Interviewer: This site on 4a-hydroxytetrahydrobiopterin dehydratase mixes oily helix surfaces with charged side chains and loops. How does a nanobody cover the oily parts without stranding the polar ones?

The target: CGRDTPLLPADVVAARLPFLPDWALSDDGKAISRSFVAKNWGAAMAFINAASEVCEDEGHHPDLHLTNWRDVRVVLSTHAVGGLTLPDLVLAAKLDTVEVE

The starting nanobody: QVQLVESGGGSAQPGGSLRLSCAVSGSFSGLVILGWFRQAPGKQRELVARIIRTRGKINYADSVKGRFTISRDNGWNTVYLQSNSLKPEDSAVYYCNVMELGGSKYSMYFYWGQGTQVTVSS

Predicted starting complex, target first:
Amino acid sequence: CGRDTPLLPADVVAARLPFLPDWALSDDGKAISRSFVAKNWGAAMAFINAASEVCEDEGHHPDLHLTNWRDVRVVLSTHAVGGLTLPDLVLAAKLDTVEVE
Amino acid sequence: QVQLVESGGGSAQPGGSLRLSCAVSGSFSGLVILGWFRQAPGKQRELVARIIRTRGKINYADSVKGRFTISRDNGWNTVYLQSNSLKPEDSAVYYCNVMELGGSKYSMYFYWGQGTQVTVSS
Repeated sequence: CGRDTPLLPADVVAARLPFLPDWALSDDGKAISRSFVAKNWGAAMAFINAASEVCEDEGHHPDLHLTNWRDVRVVLSTHAVGGLTLPDLVLAAKLDTVEVE
Repeated sequence: QVQLVESGGGSAQPGGSLRLSCAVSGSFSGLVILGWFRQAPGKQRELVARIIRTRGKINYADSVKGRFTISRDNGWNTVYLQSNSLKPEDSAVYYCNVMELGGSKYSMYFYWGQGTQVTVSS
């Protein structure tokens, strides 16, 4: 996001989080994250590759972490405005549709 | 146009069961997530259960896990909430909900039914 995307107020984010039950708000309220343990390395990479296509289609990109060969963590925020924006929430919801094994 | 109509609410005794139905009409152009929310007097609306149409992934609120089951018919024309082992704290208006992520960038639409009352006697 390089646009004038408005920062979401904390109460708006709180109202929207019940629609994203696998995503957790960071302690400072500026990011949401989702973590899971894939079945194996191949499953982790399959998720990451499928997620990459979704992110490219949206024009918005998370931090993606693959550690311990199958631990995946996805972090969404809009660094240009220092917090969460609607694109972060929309992308989180779209990433929920990506298969995880 | 999208319409959601809940039915199946009513009164139950503790430990009883109710089956809620949501008739879903209209068409959707994007990703669709269907769910049930509830709101008790003086409280904020809370998620009870949701299901992602494309892969059938289901989430439940911790307060209802093991007691409530969300399901749907094959055509996604009706979404159900089987509510077993009911407790007085389950008393609320239950709302059917659809969240649609549209084909346009950054669109997120919400559709709600009118609600159906569930009352569990204490």

Designer: Each replacement tests that balance against the parent, the best design so far. Structures and outcomes here are model predictions, and experiments might show otherwise. Numbering is sequential along each chain, with no antibody scheme.

Interviewer: The first trial is M108P, in the binder's CDR3. The methionine rests on the target's helical L86, L89 and V90.

Designer: The predicted effect is negative, and no reliable binding pose emerges. Proline is short and constrains the backbone, so it probably cannot cover this nonpolar patch.

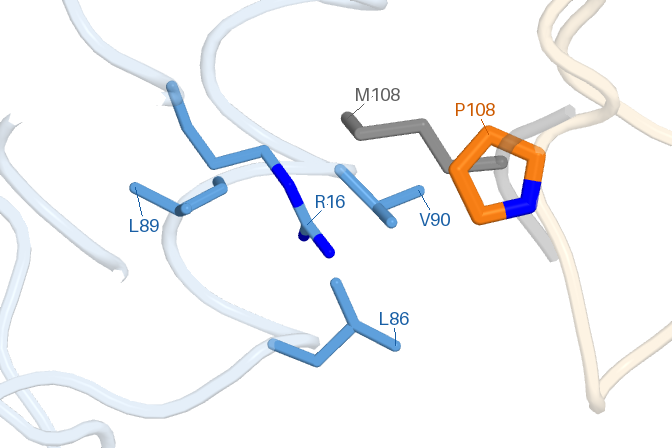
M108P laid onto the parent's pose near target R16, L86, L89 and V90, with the old side chain gray, the new one orange and target residues blue. Each close-up shows one of several predicted models, with close polar atoms joined by dashes; the text goes by what most predictions agree on, which may be fewer bonds.

Interviewer: What about R50Y, in CDR2? The arginine hydrogen bonds to the target's F19 backbone, lies against P21 and forms a salt bridge with D96.

Designer: That has a negative predicted effect, with the pose left uncertain. Tyrosine can pack and hydrogen bond, but it has no charge to pair with D96, which may be the problem.

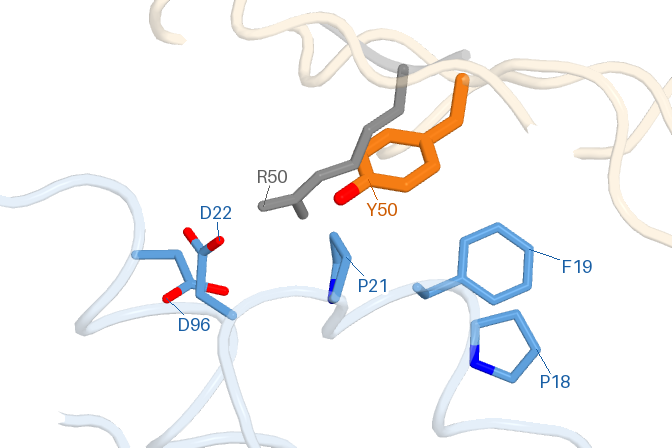
R50Y beside target P18, F19, P21, D22 and D96.

Interviewer: In CDR1, L31 leans on the target's K94 and T97. What does L31W do?

Designer: The predicted effect is neutral. Tryptophan touches the same residues, while small gains elsewhere come with a lost hydrogen bond from binder N59 to target D22. The extra bulk seems tolerated without being useful, so leucine stays.

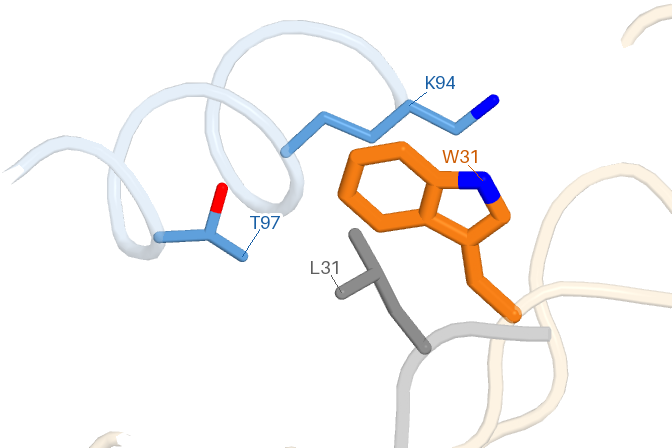
L31W with target K94 and T97.

Interviewer: Now R55D, in CDR2. The arginine hydrogen bonds to the backbone of target D96 and V98, packs against T97 and pairs with E99.

Designer: Here the predicted effect is negative, and the binder has no dependable placement. Aspartate likely offers too little packing surface, and it brings negative charge toward an acidic stretch.

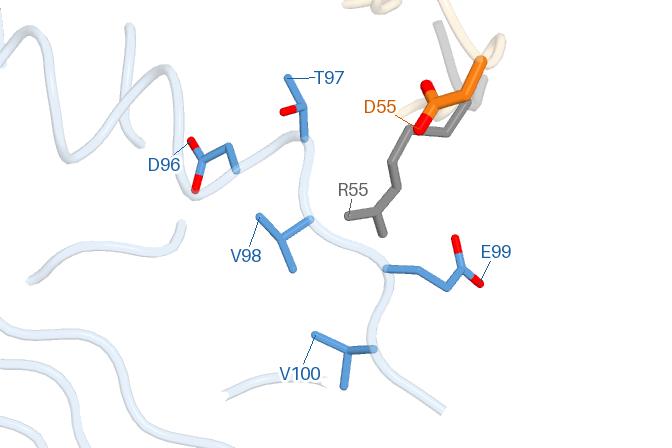
R55D alongside target residues D96 through V100.

Interviewer: N59, also in CDR2, touches target P21 and hydrogen bonds to D22. How does N59F fare?

Designer: It comes out neutral in predicted effect and is not kept. The ring still meets P21 but cannot make the hydrogen bond. Binder R50 loses its hold on F19 and P21, while I52 and K57 gain contacts, so the changes may cancel.

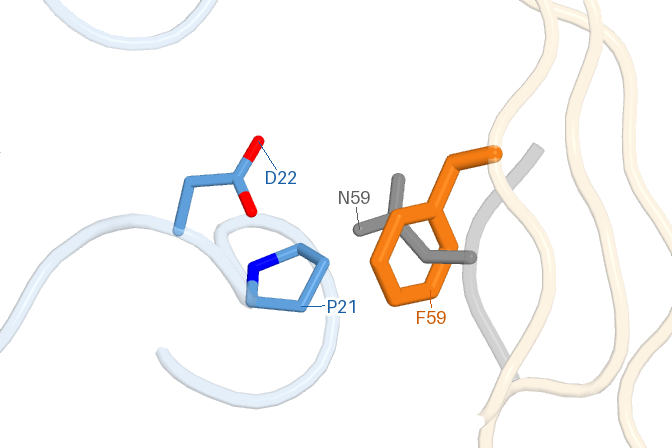
N59F next to target P21 and D22.

Interviewer: And F110Y? This CDR3 phenylalanine sits against the target's R16 and F19.

Designer: The predicted effect is negative, with no trustworthy pose. Only a hydroxyl is added, which suggests the spot lacks either room or a polar partner for it.

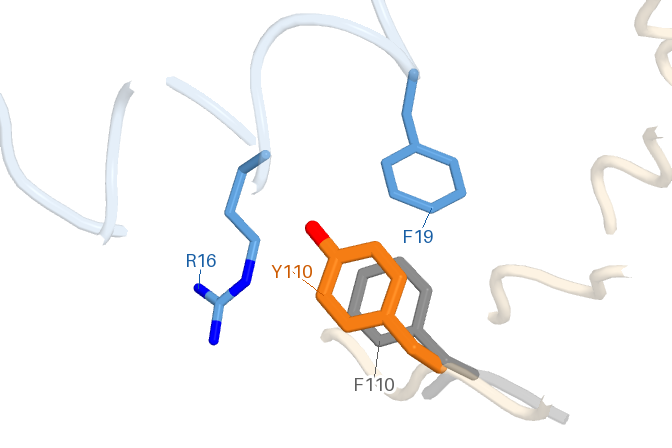
F110Y with target R16 and F19.

Interviewer: M108L returns to the methionine over target L86, L89 and V90.

Designer: Its predicted effect is negative, and the pose is doubtful. Leucine is similarly oily but branched and shorter, so shape may matter as well as hydrophobicity.

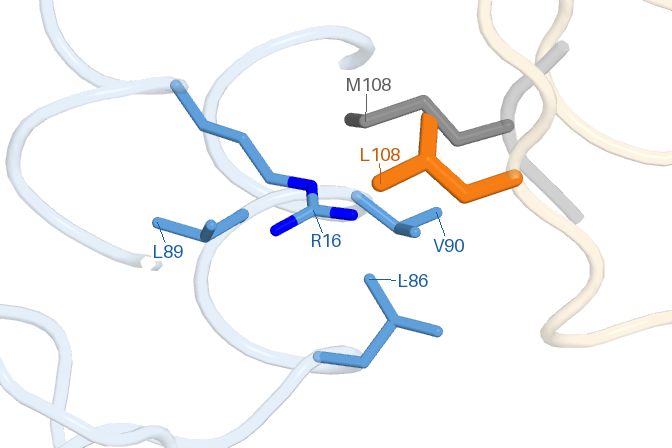
M108L facing target R16, L86, L89 and V90.

Interviewer: G102, in CDR3, only grazes the target's K94. What happens with G102Q?

Designer: The predicted effect is negative, and no convincing complex forms. The contacts don't explain it, though the loop may need a backbone shape that glycine adopts most easily.

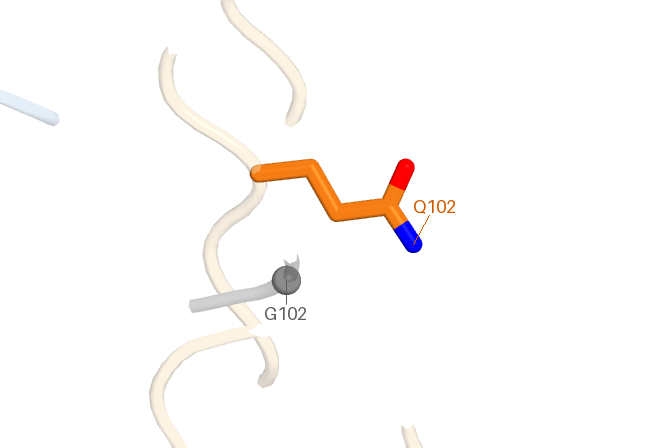
G102Q, with no target residue close enough to be drawn.

Interviewer: F110W puts a larger ring where phenylalanine meets target R16 and F19.

Designer: This gives a negative predicted effect and an unsettled pose. Together with the tyrosine result, it hints at a snug space. Binder F37 and W112 also gather around the target's F19.

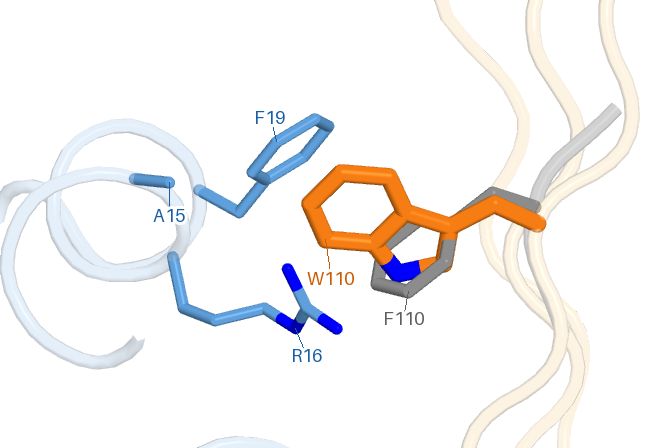
F110W near target A15, R16 and F19.

Interviewer: What of T54W, where the CDR2 threonine just brushes target T97?

Designer: The predicted effect is negligible. Tryptophan finds no lasting contact with the target, so its added surface seems wasted, despite new packing by binder I52 and K105. The parent is unchanged.

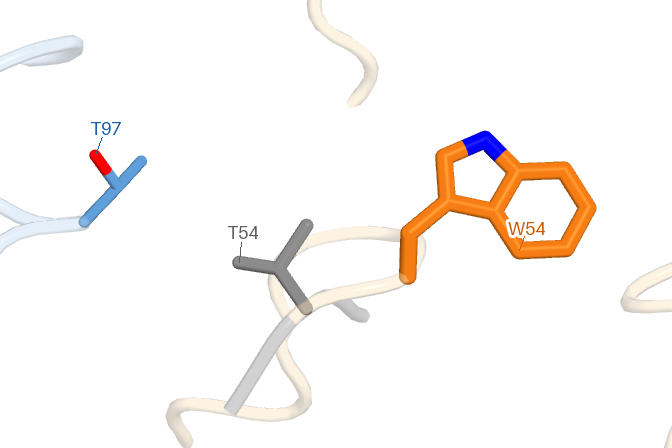
T54W with target T97.

Interviewer: M108F offers an aromatic ring in place of the methionine on target L86, L89 and V90.

Designer: Negative is the predicted effect here, again without a credible pose. Proline, leucine and phenylalanine all fall short, so the patch seems to suit methionine's slender, flexible chain.

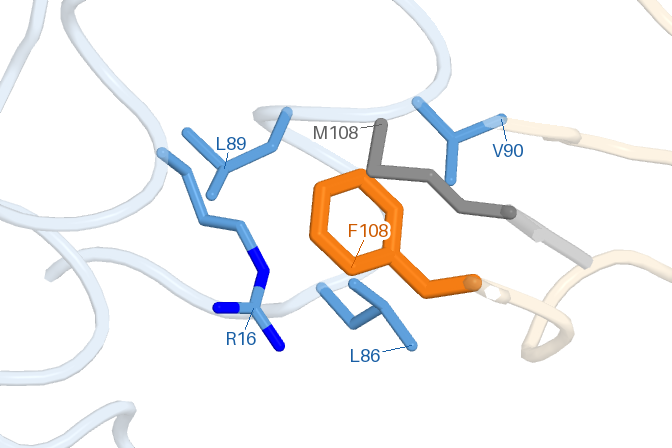
M108F facing target R16, L86, L89 and V90.

Interviewer: G103, in CDR3, has no consistent contact with the target. What does G103R bring?

Designer: A strongly positive predicted effect, and this becomes the parent. The arginine itself only skims target E58 and K94. Elsewhere, binder R50 adds a salt bridge to D22, I52 packs against T97 and R55 against E99. The new side chain's contacts don't explain so large a gain. It may restrain the loop or supply favorable charge near E58.

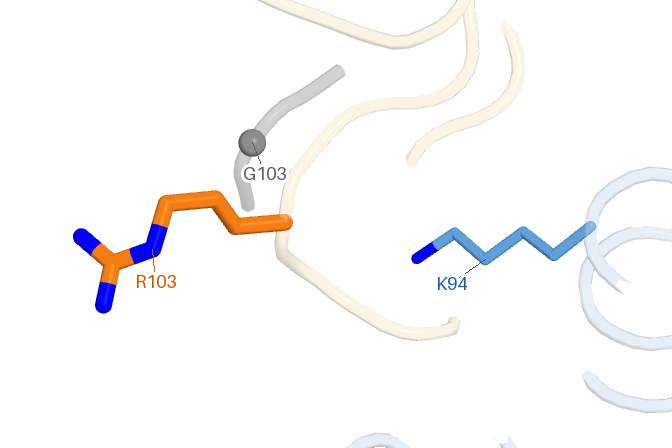
G103R with target K94.

Interviewer: In this parent, Y106 of CDR3 hydrogen bonds to target T5 and packs against T5 and P87. How about Y106S?

Designer: The predicted effect is neutral, and tyrosine is retained. Serine makes only glancing contact with target E58, L86, P87 and V90, and binder K105 and M108 lose some packing. The ring's contacts are apparently dispensable.

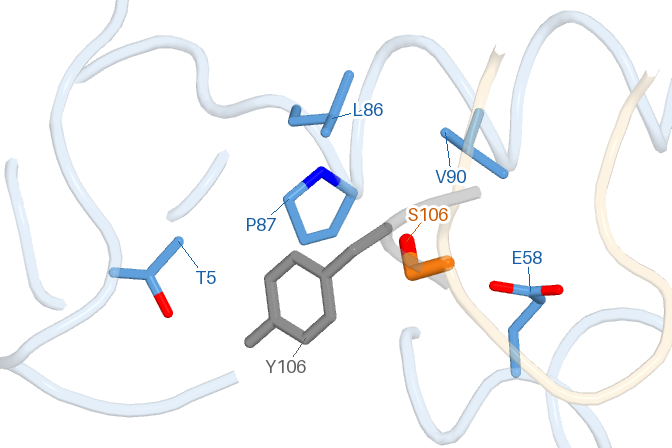
Y106S among target T5, E58, L86, P87 and V90.

Interviewer: Then R50S. The arginine now pairs with both target D22 and D96, besides touching P21 and bonding to the F19 backbone.

Designer: The predicted effect is sharply negative. Serine makes no steady contact, binder I52 and N59 lose their contacts with D96 and D22, and binder K57 ends up near the like-charged target R34. Since tyrosine also does worse, the position probably needs both reach and positive charge.

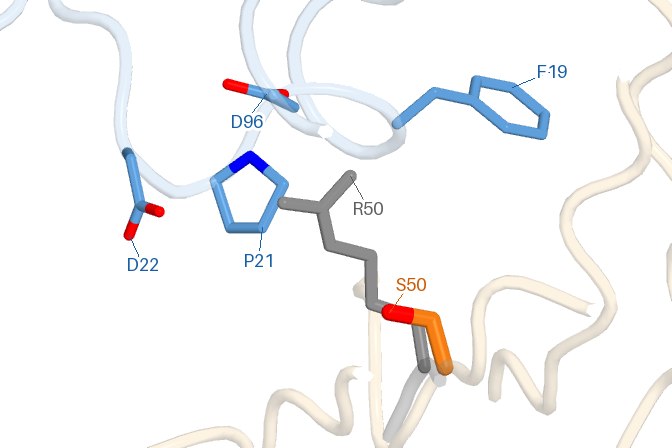
R50S with target F19, P21, D22 and D96.

Interviewer: F110T trades the ring on target R16 and F19 for a small polar side chain.

Designer: That carries a large negative predicted effect. Threonine still touches F19 but not R16, binder R50 loses its bridge to D22, and binder K57 approaches target R34. With larger rings also unfavorable, phenylalanine looks closely matched to this space.

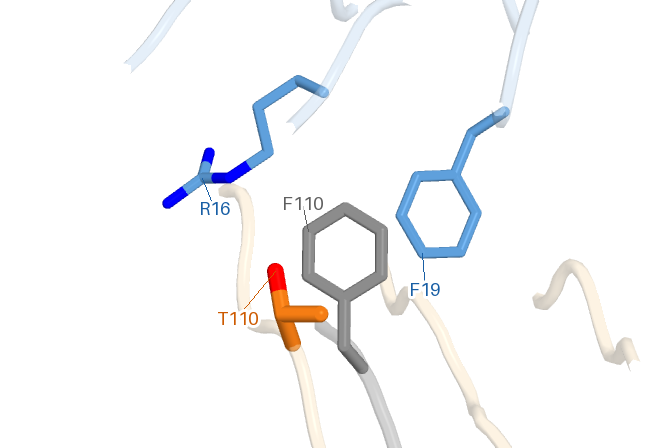
F110T beside target R16 and F19.

Interviewer: K105, in CDR3, lies against target P87. What follows from K105R?

Designer: The predicted effect is positive, and the replacement is carried forward. Arginine keeps P87, adds packing on C1 and E58, and hydrogen bonds to the backbone of E58 and G59. Binder Y106 gains L86, though N97 leaves F19. The charge is unchanged, so the benefit likely comes from the broad, flat guanidinium group and its extra hydrogen bond donors.

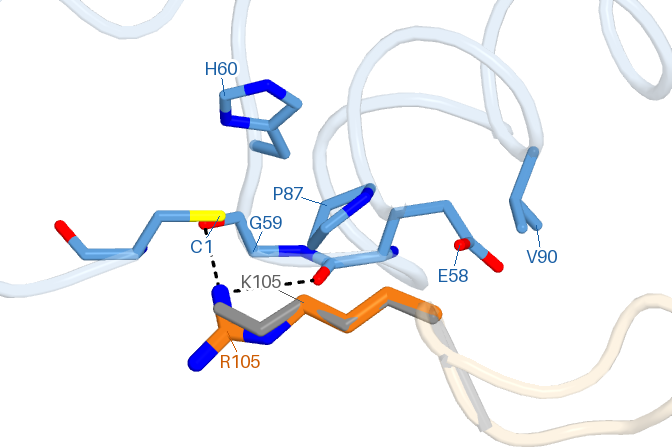
K105R among target C1, E58, G59, H60, P87 and V90.

Interviewer: And R105S, replacing that arginine and its contacts with target C1, E58, G59 and P87?

Designer: The predicted effect is negative, so arginine stays. Serine hydrogen bonds to E58 and still touches P87, but it loses C1 and G59. Hydrogen bonding alone seems a poor substitute for arginine's span.

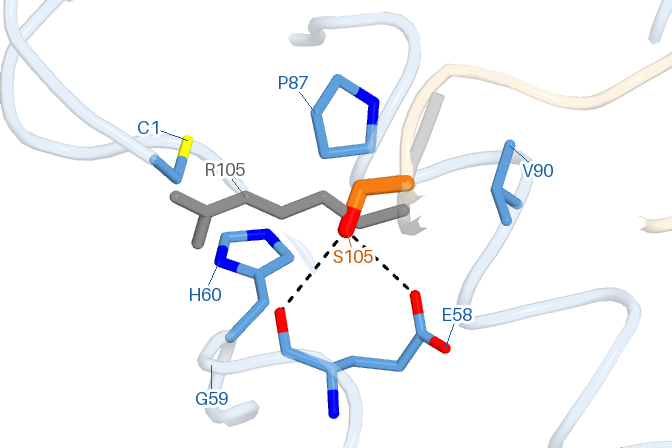
R105S among target C1, E58, G59, H60, P87 and V90.

Interviewer: Consider R55Y. In this parent, the arginine bonds to the target's D96 and V98 backbone and packs along T97, V98 and E99. It pairs with E99 and also sits near target R34.

Designer: This has a positive predicted effect and gives a new parent. Tyrosine preserves the backbone bonds and packing, giving up the salt bridge but also the like-charge encounter with R34. Binder I33 and T54 gain contacts with T97, and the S104 backbone bonds to K94. A neutral ring probably suits a spot flanked by both charges.

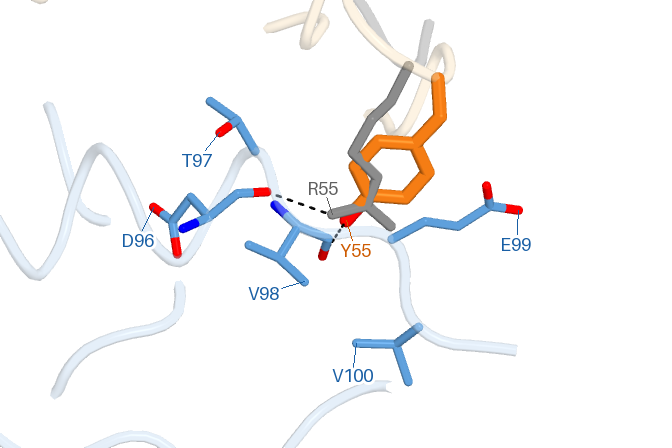
R55Y alongside target residues D96 through V100.

Interviewer: What about Y55N, where the tyrosine has those backbone bonds and packs from target T97 to E99?

Designer: For this one the predicted effect is negative. Asparagine manages only a bond to the T97 backbone, and binder I33 and T54 lose that residue. Like aspartate, it is probably too short to lie along the stretch, so being neutral is not enough.

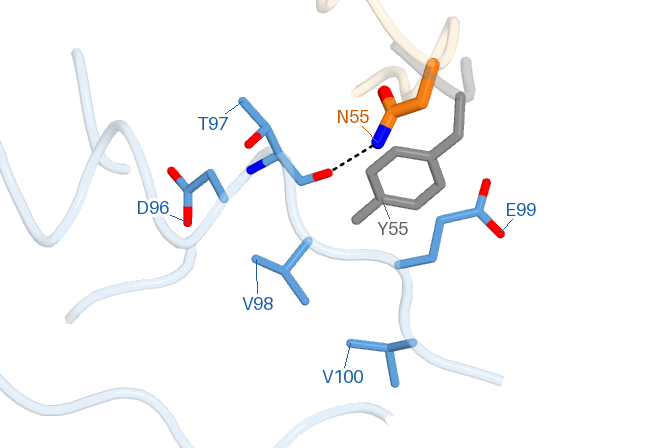
Y55N alongside target residues D96 through V100.

Interviewer: Which design comes out best overall?

Designer: The one carrying R55Y, G103R and K105R. Its predicted binding is far better than the start's, and its modelled interface is confident.

Its sequence: QVQLVESGGGSAQPGGSLRLSCAVSGSFSGLVILGWFRQAPGKQRELVARIIRTYGKINYADSVKGRFTISRDNGWNTVYLQSNSLKPEDSAVYYCNVMELGRSRYSMYFYWGQGTQVTVSS

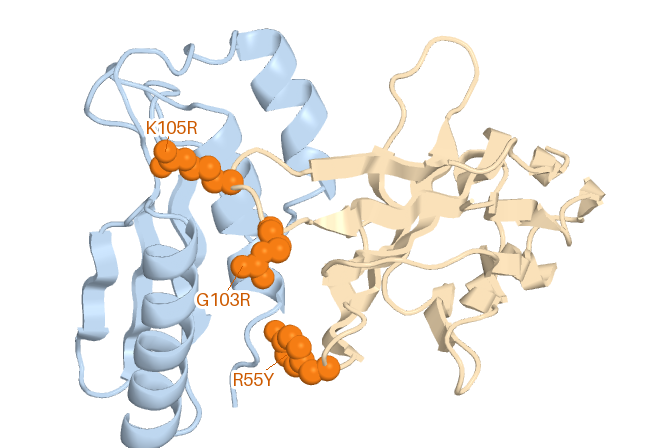
The final complex, with the target pale blue, the binder pale orange and side chains that differ from the start as orange spheres.

Interviewer: So what does this target want from a binder?

Designer: The predictions favor closely fitted nonpolar side chains on the helices: phenylalanine at binder position 110 against target R16 and F19, and methionine at 108 over L89 and V90. They favor arginine at 50, bridging target D22 and D96, and tyrosine at 55, lying along T97 to E99 and bonding to the backbone.

In CDR3 they favor glycine at 102 and arginine at 103 and 105. The role of 103 remains unclear, and in the final model R105 packs on target C1 and P87 without its earlier hydrogen bonds. Positions 31, 54, 59 and 106 tolerate the replacements tried but gain nothing. The predictions argue against short side chains at 50, 55 and 105, against losing the charge at 50, and against reshaping 108 or 110, even with a close chemical relative.